Student: The target is an OmpH family outer membrane protein from a Gammaproteobacteria bacterium.

Target sequence: MKKITSALILVSQLFFGSSLLANTDGMAVIDYQAIFFGTDAARQAFEELQESDEYKEITDDIALKDGERKDAADKLEKDGPTMSESEKADLYKKIQSLTQDLQFLAQKRGALEQELGQKLQAEQAETVQKVVNELIIAKKIKLLFRREALAAFEGTNPLINITPEVIELINQESEE

Starting minibinder: SIKERLYEALEELADTASPDIALLVFPLKFLLRQIMQRSGGGSSFSDDVTVREIADELKELIKISAEEQQ

In silico complex, binder last:
């Protein structure tokens, strides 16, 4: 019998034997949040949000008002012993007003970020499902666990954690 | 609350770090905000694990950001 024929038969026996005996070989872990936000499309979308006029304006306002609040607090601490009660009351009122403004601005910016995150999940959902289904078949996955359902797992092992491979396949599809 | 302080720390890092690090903070902020919105009467075990992992990732990103500034 030729060497090539013997090697092919031996390899076939190893594949069949392995899949029957290794229950843990059929288990995998996926982190859907890492997938939705780790794609090239997601990175570009977040960069575009950060560069948008609305996002920049909110971010600049936060930086300005936070600086003004810190300046008012520093003045109260440094000059407070020599200030009148009226002057101290004015600084306290200013700090309170700036704190309320900062809370509103944080919520407004947070709403833009949430809106983008929900959009990224919705836009990529069909492609993610397709790629995951293809990987389940190709890798003979029997049980696919969500990462957040597990207390621990071997995250750097690509036989267990398929998250990086899903991201790579999605990025390859969007290049075409 | 602890989750609110963690969210504020993520915002601080995103505002002071390089654009590349700010990009890595975005999914952490999104995920934490989702947890905060659904934690109306308590938190699940998986949410508690996730919050702890977000905090650990924040610590690592702070370290990386400090190294970039050298």
């Amino acid at each position: 019998m030729k060497k090539i024929t013997s090697a092919l038969i031996l390899v076939s026996q190893l594949f069949f034997g392995s899949s029957l005996l290794a229950n843990t070989d059929g288990m995998a872990v996926i982190d859907y949040q890492a997938i939705f936000f780790g794609t090239d499309a997601a990175r570009q979308a977040f960069e575009e949000l950060q560069e948008s006029d609305e996002y920049k304006e909110i971010t600049d306002d936060i930086a300005l008002k936070d600086g003004e609040r810190k300046d008012a607090a520093d003045k109260l601490e440094k000059d407070g012993p020599t200030m009148s009660e009226s002057e101290k009351a004015d600084l306290y009122k200013k700090i309170q007003s700036l704190t309320q403004d900062l809370q509103f601005l944080a919520q407004k910016r947070g709403a833009l970020e949430q809106e983008l995150g929900q959009k990224l999940q919705a836009e990529q959902a069909e492609t993610v499902q397709k790629v995951v289904n293809e990987l389940i078949i190709a890798k003979k996955i029997k049980l696919l666990f969500r990462r957040e359902a597990l207390a621990a797992f071997e995250g750097t092992n690509p036989l267990i954690n398929i998250t990086p491979e899903v991201i790579e396949l999605i990025n390859q599809e969007s290049e075409e | 609350s602890i989750k609110e302080r963690l969210y504020e720390a993520l915002e601080e890092l995103a505002d002071t770090a390089s654009p590349d690090i700010a990009l890595l903070v975005f999914p952490l902020k999104f995920l934490l905000r989702q947890i905060m919105q659904r934690s109306g009467g308590g938190s699940s075990f998986s949410d508690d694990v996730t919050v702890r992992e977000i905090a650990d990732e924040l610590k690592e990103l702070i370290k990386i950001s400090a190294e970039e500034q050298q």

Tutor: All structures and binding changes here are computed predictions, not laboratory measurements.

Student: The first mutant is L23->W/F30->G. In the binder's second helix, L23 rests on target R43 and F46, and F30 on target F37, Q114, G117, Q118 and Q121. Is it likely to be stickier?

Tutor: No, likely far less sticky, with no reliable pose. Glycine removes a broad contact and tryptophan may crowd its site, but either could be responsible. The starting design remains the template, our best so far.

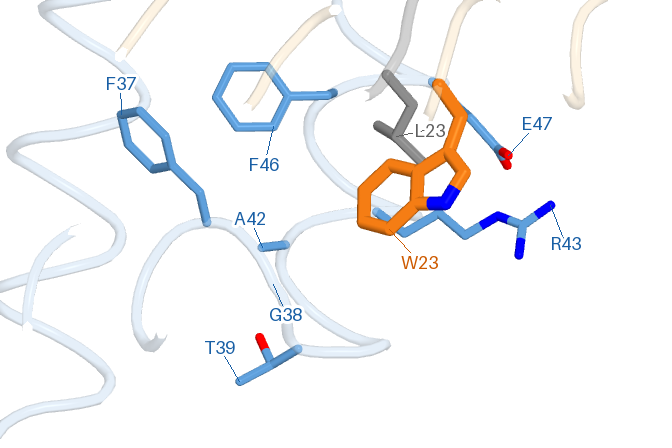
L23->W near target F37, R43 and F46, with the old side chain gray, the new one orange and target residues blue. These views use one predicted model apiece and draw its polar contacts as dashes; only those that persist from model to model count as bonds in the text.

Student: Binder F26 lies against target F46 and E113. Should F26->E be avoided?

Tutor: The predictions say yes: binding drops sharply, and no convincing pose emerges. Glutamate probably fails by replacing a greasy ring with a negative charge beside the target's acidic E113.

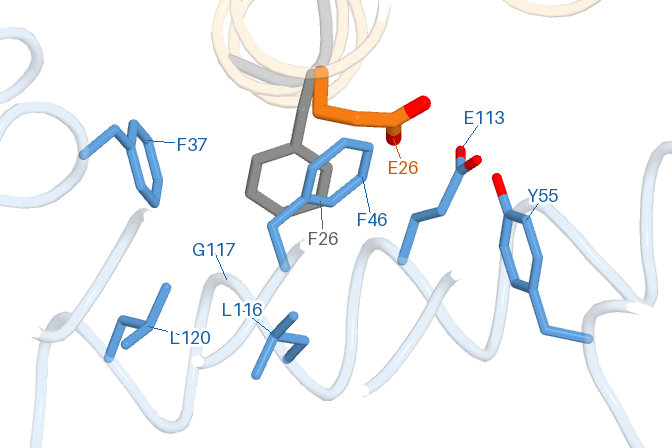
F26->E overlaid on the template's pose, near target F37, F46 and E113.

Student: Binder K29 forms a salt bridge with target E113, though near the positive R109, and binder L31 touches target Q33. Does K29->Y/L31->Y hurt binding?

Tutor: Yes, it is predicted to hurt badly, leaving the binder's placement uncertain. Tyrosine cannot keep the salt bridge, although added bulk at either position might also matter.

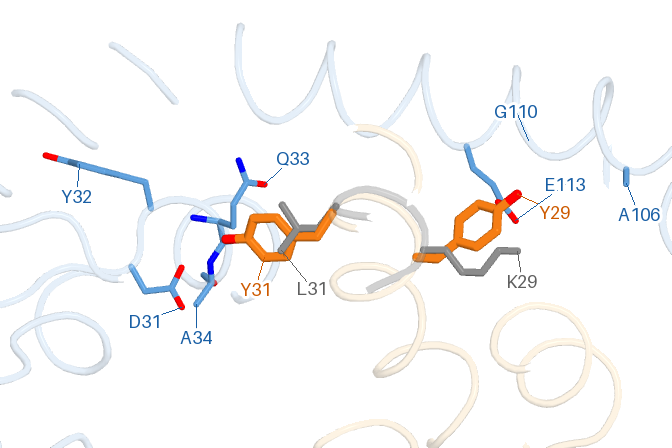
K29->Y/L31->Y overlaid on the template's pose, near target D31, Q33 and E113.

Student: Would you expect K29->I alone, at that same partner of target E113, to destabilise the complex?

Tutor: Yes, it is likely severely destabilised, again without a dependable pose. Both replacements of K29 remove its charge, suggesting that pairing with E113 outweighs any repulsion from R109.

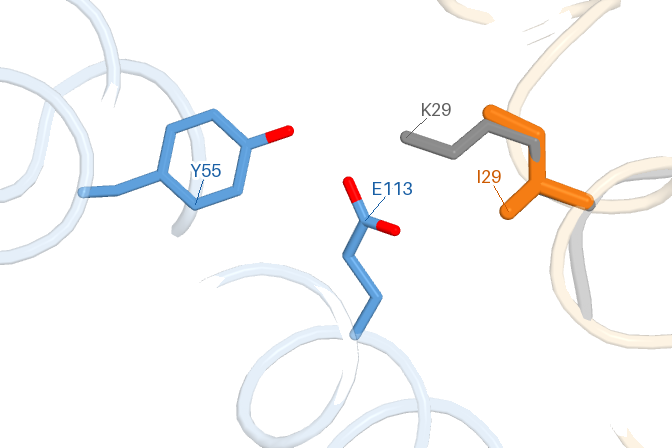
K29->I overlaid on the template's pose, near target Y55 and E113.

Student: How would you classify the effect of F26->Y/L31->A on affinity? The original residues meet target F46 and E113, and target Q33, respectively.

Tutor: Detrimental, by prediction. Y26 keeps those contacts and hydrogen-bonds to target Y55, while A31 only grazes Q33. Binder F30 also loses a backbone hydrogen bond to target Q114. The hydroxyl may displace the ring, or alanine may offer too little surface; this pair cannot tell us which.

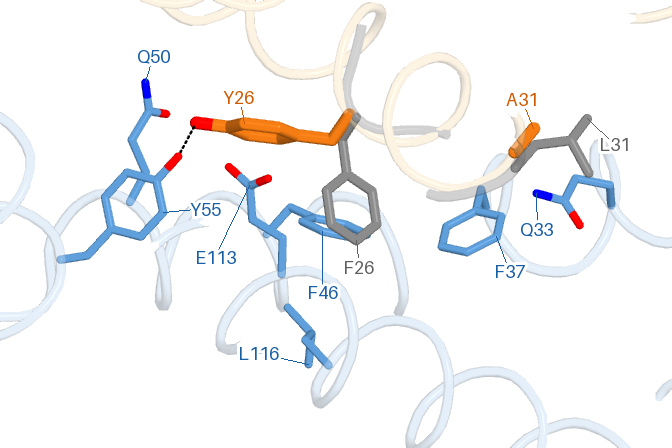
F26->Y/L31->A near target Q33, F46, Y55 and E113.

Student: S46, in the binder's third helix, just brushes target E148. Is S46->I likely to make it stickier?

Tutor: No, binding is likely unchanged. Isoleucine hardly reaches E148 either, so its greasy surface seems to find little use. The template keeps serine.

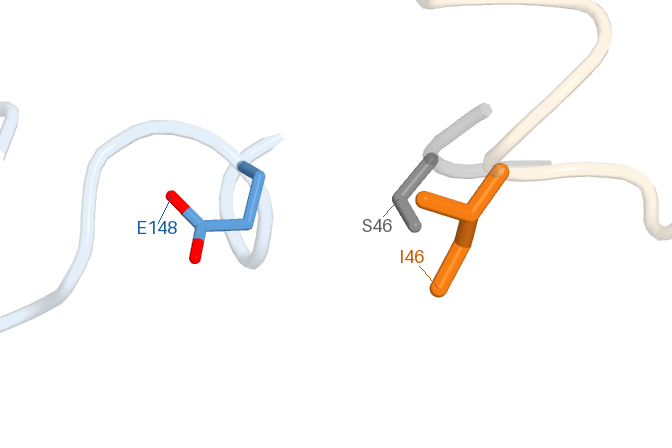
S46->I beside target E148.

Student: P27, in the binder's second helix, sits against target F37. Should P27->G be avoided?

Tutor: No, it boosts predicted binding and becomes the template. Glycine only skims target Q33 and F37, but binder F26 now reaches target L120, and binder D20 forms a salt bridge with target R43. Binder K29 escapes target R109, though F30 loses its backbone hydrogen bond. Removing the side chain probably lets the helix settle more snugly.

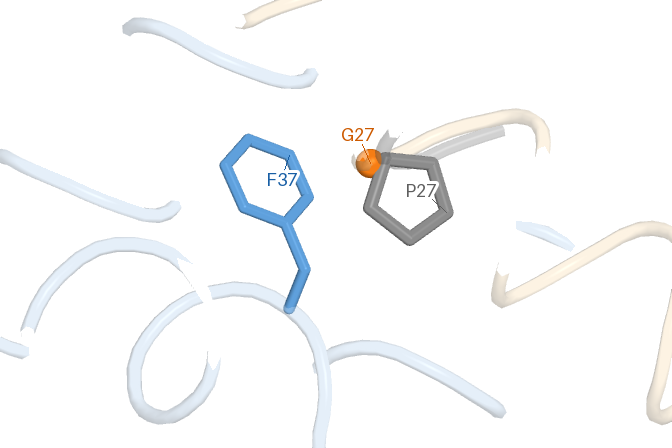
P27->G beside target F37.

Student: Does L23->F hurt binding? That leucine rests on target R43 and F46.

Tutor: No, it is predicted to help, and we carry it forward alongside G27. Phenylalanine keeps both contacts and adds target F37 and A42. Its flat ring seems to fill this largely hydrophobic patch better than leucine.

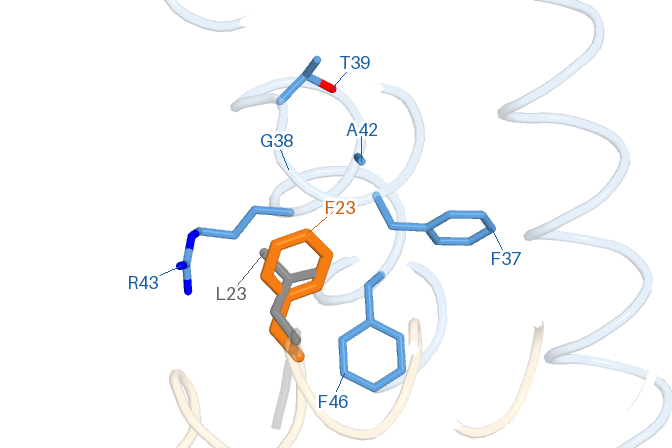
L23->F among target F37, A42, R43 and F46.

Student: In this template, binder G27 makes a backbone hydrogen bond to target Q33. Would you expect G27->T to destabilise the complex?

Tutor: Yes, it is likely destabilised. Threonine presses on target F37, as proline did, and the hydrogen bond disappears. Its side chain may hold the helix away from the target.

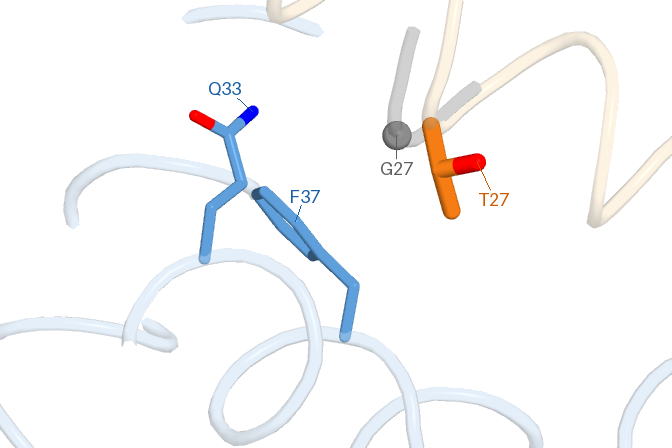
G27->T near target Q33 and F37.

Student: Binder S46 still has only a glancing contact with target E148. Is S46->R enhancing, neutral or detrimental for affinity?

Tutor: Neutral, as modelled. Arginine lies along E148 and hydrogen-bonds to its backbone, yet brings no clear gain. This position seems peripheral, and serine stays.

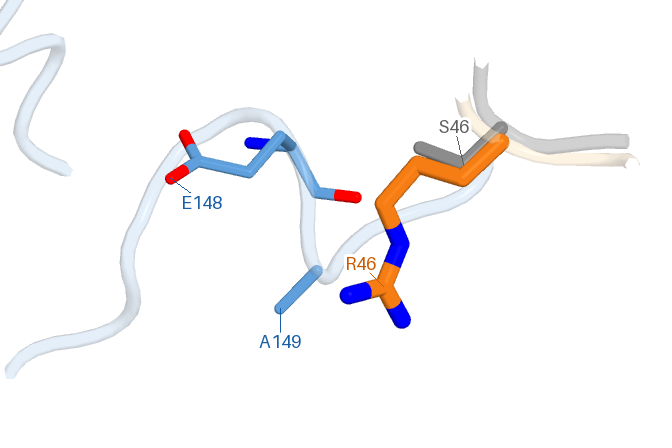
S46->R near target E148 and A149.

Student: Is G27->A, at the glycine bonded to target Q33, likely to make the binder stickier?

Tutor: No, likely less sticky. Alanine also meets target F37 and loses the bond to Q33. It usually suits helices better than glycine does, but here even a methyl group appears to obstruct a close approach.

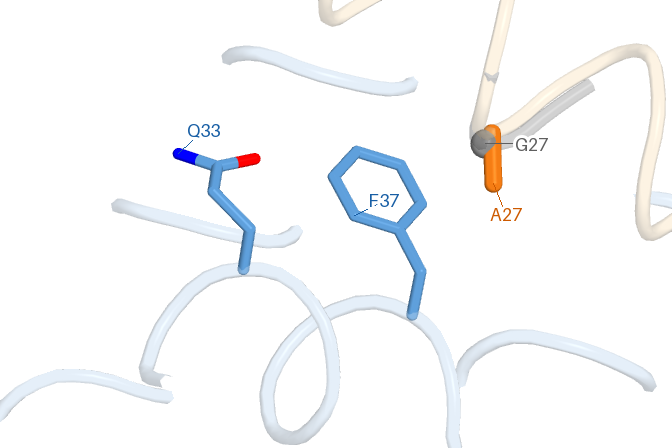
G27->A near target Q33 and F37.

Student: Binder L31 leans on target Q33. Should L31->N be avoided?

Tutor: Not necessarily; the prediction is neutral. Asparagine keeps that contact, binder Q34 gains a hydrogen bond to target Q114, and binder F45 gains contact with target A151. These bring no net benefit, so leucine stays, but the position apparently need not be hydrophobic.

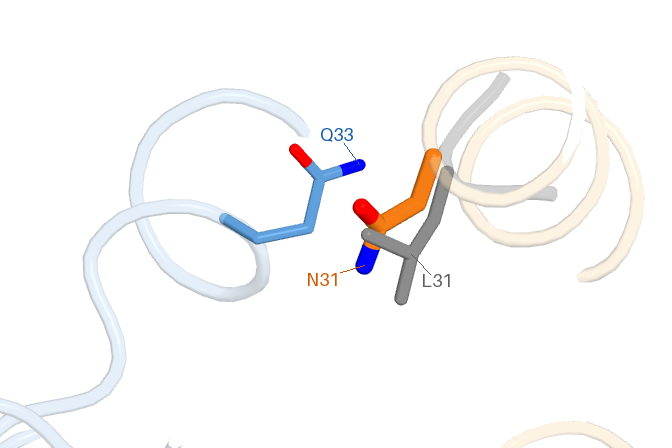
L31->N beside target Q33.

Student: Binder F23 covers target F37, A42, R43 and F46, while binder F26 now touches target F37, F46, E113, L116 and L120. Does F23->Y/F26->L hurt binding?

Tutor: Yes, predicted binding falls steeply, and no trustworthy pose remains. Tyrosine may bury a hydroxyl without a partner, and leucine may underfill the neighbouring site. Their effects cannot be separated here.

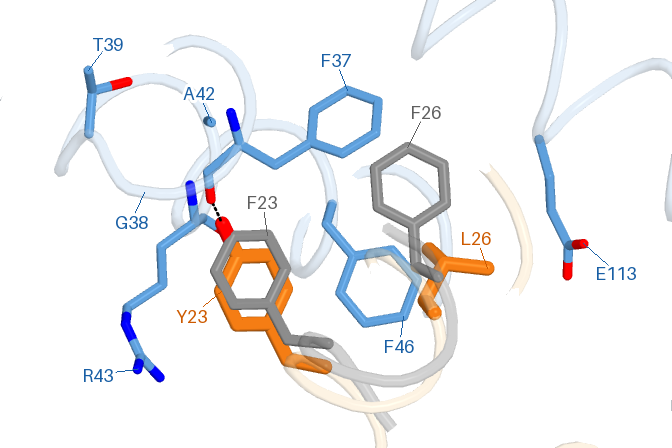
F23->Y/F26->L near target F37, R43, F46 and E113.

Student: Would you expect F26->M alone, in that same hydrophobic site, to destabilise the complex?

Tutor: Yes, it is likely strongly destabilised. Methionine touches target F46 and Q50 but gives up the ring's other partners. Binder F23 loses target F37, G27 loses its bond to Q33, and F30 loses Q118, while binder K29 returns near target R109. Hydrophobicity alone seems insufficient: phenylalanine's shape probably seats the whole helix.

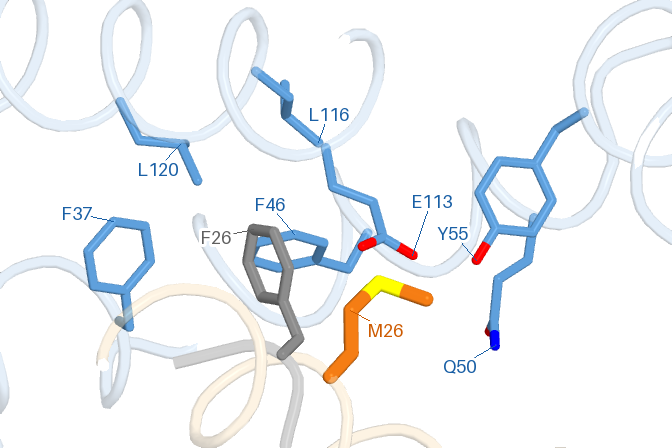
F26->M near target F37, F46, Q50, L116 and L120.

Student: Y7, in the binder's first helix, lightly touches target G110 and E113, and binder L31 rests on target Q33. How would you classify Y7->L/L31->R?

Tutor: Enhancing for predicted affinity, so it becomes the template. L7 makes no lasting target contact, while R31 keeps Q33 and forms a salt bridge with target D31. The pose shifts: binder R33 pairs with target E113, and binder F45 settles on target L150 and A151. Backbone hydrogen bonds from binder G27 to target Q33, and from binder R33 to target G110, are lost. The new charge pairs plausibly help, but neither replacement can take sole credit.

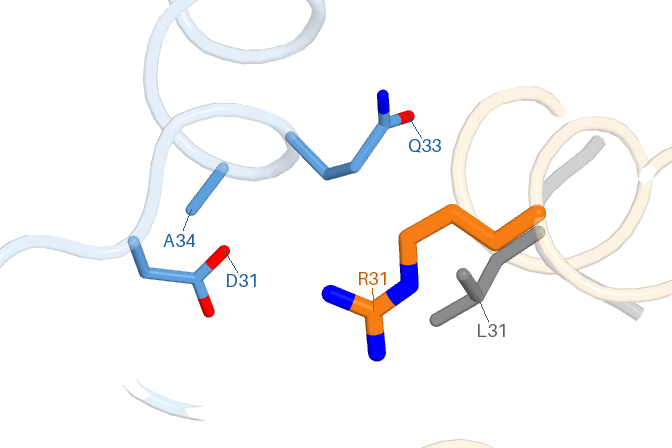
L31->R near target D31, Q33 and A34.

Student: Which design is best overall?

Tutor: The one carrying Y7->L/L23->F/P27->G/L31->R. It has a confidently modelled interface and is predicted to bind far better than the starting design.

Final sequence: SIKERLLEALEELADTASPDIAFLVFGLKFRLRQIMQRSGGGSSFSDDVTVREIADELKELIKISAEEQQ

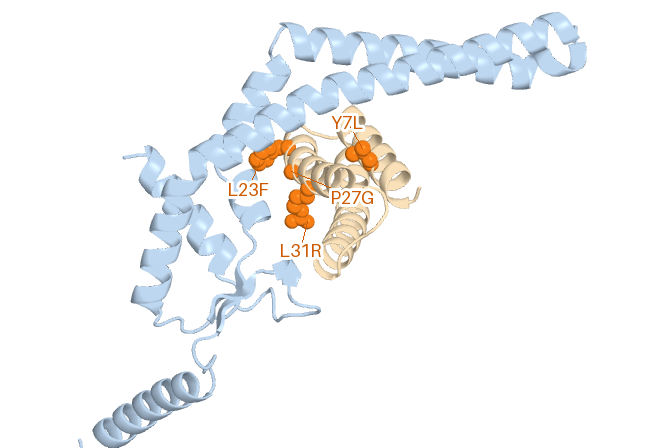
The final complex, with the target pale blue, the binder pale orange and side chains that differ from the start as orange spheres.

Student: What does this target want from a binder?

Tutor: The predictions favor a helix presenting phenylalanines at 23, 26 and 30 around target F37, with F23 and F26 also covering target F46. The evidence is firmest for 23 and 26, since F30 is never replaced alone. They favor glycine at 27, apparently for the room it leaves.

Around that core, they favor complementary charges: binder K29 and R33 against target E113, and binder R31 against target D31, though R31 is only assessed together with L7. Binder E11 and D15 pair with target R109, D20 with R43, and E53 with R147, and binder F45 covers target A149 through A151, but none of these is tested by replacement. Position 46 tolerates serine, isoleucine or arginine.

The predictions argue against swapping out F26, removing the positive charge at 29, or putting even a small side chain at 27.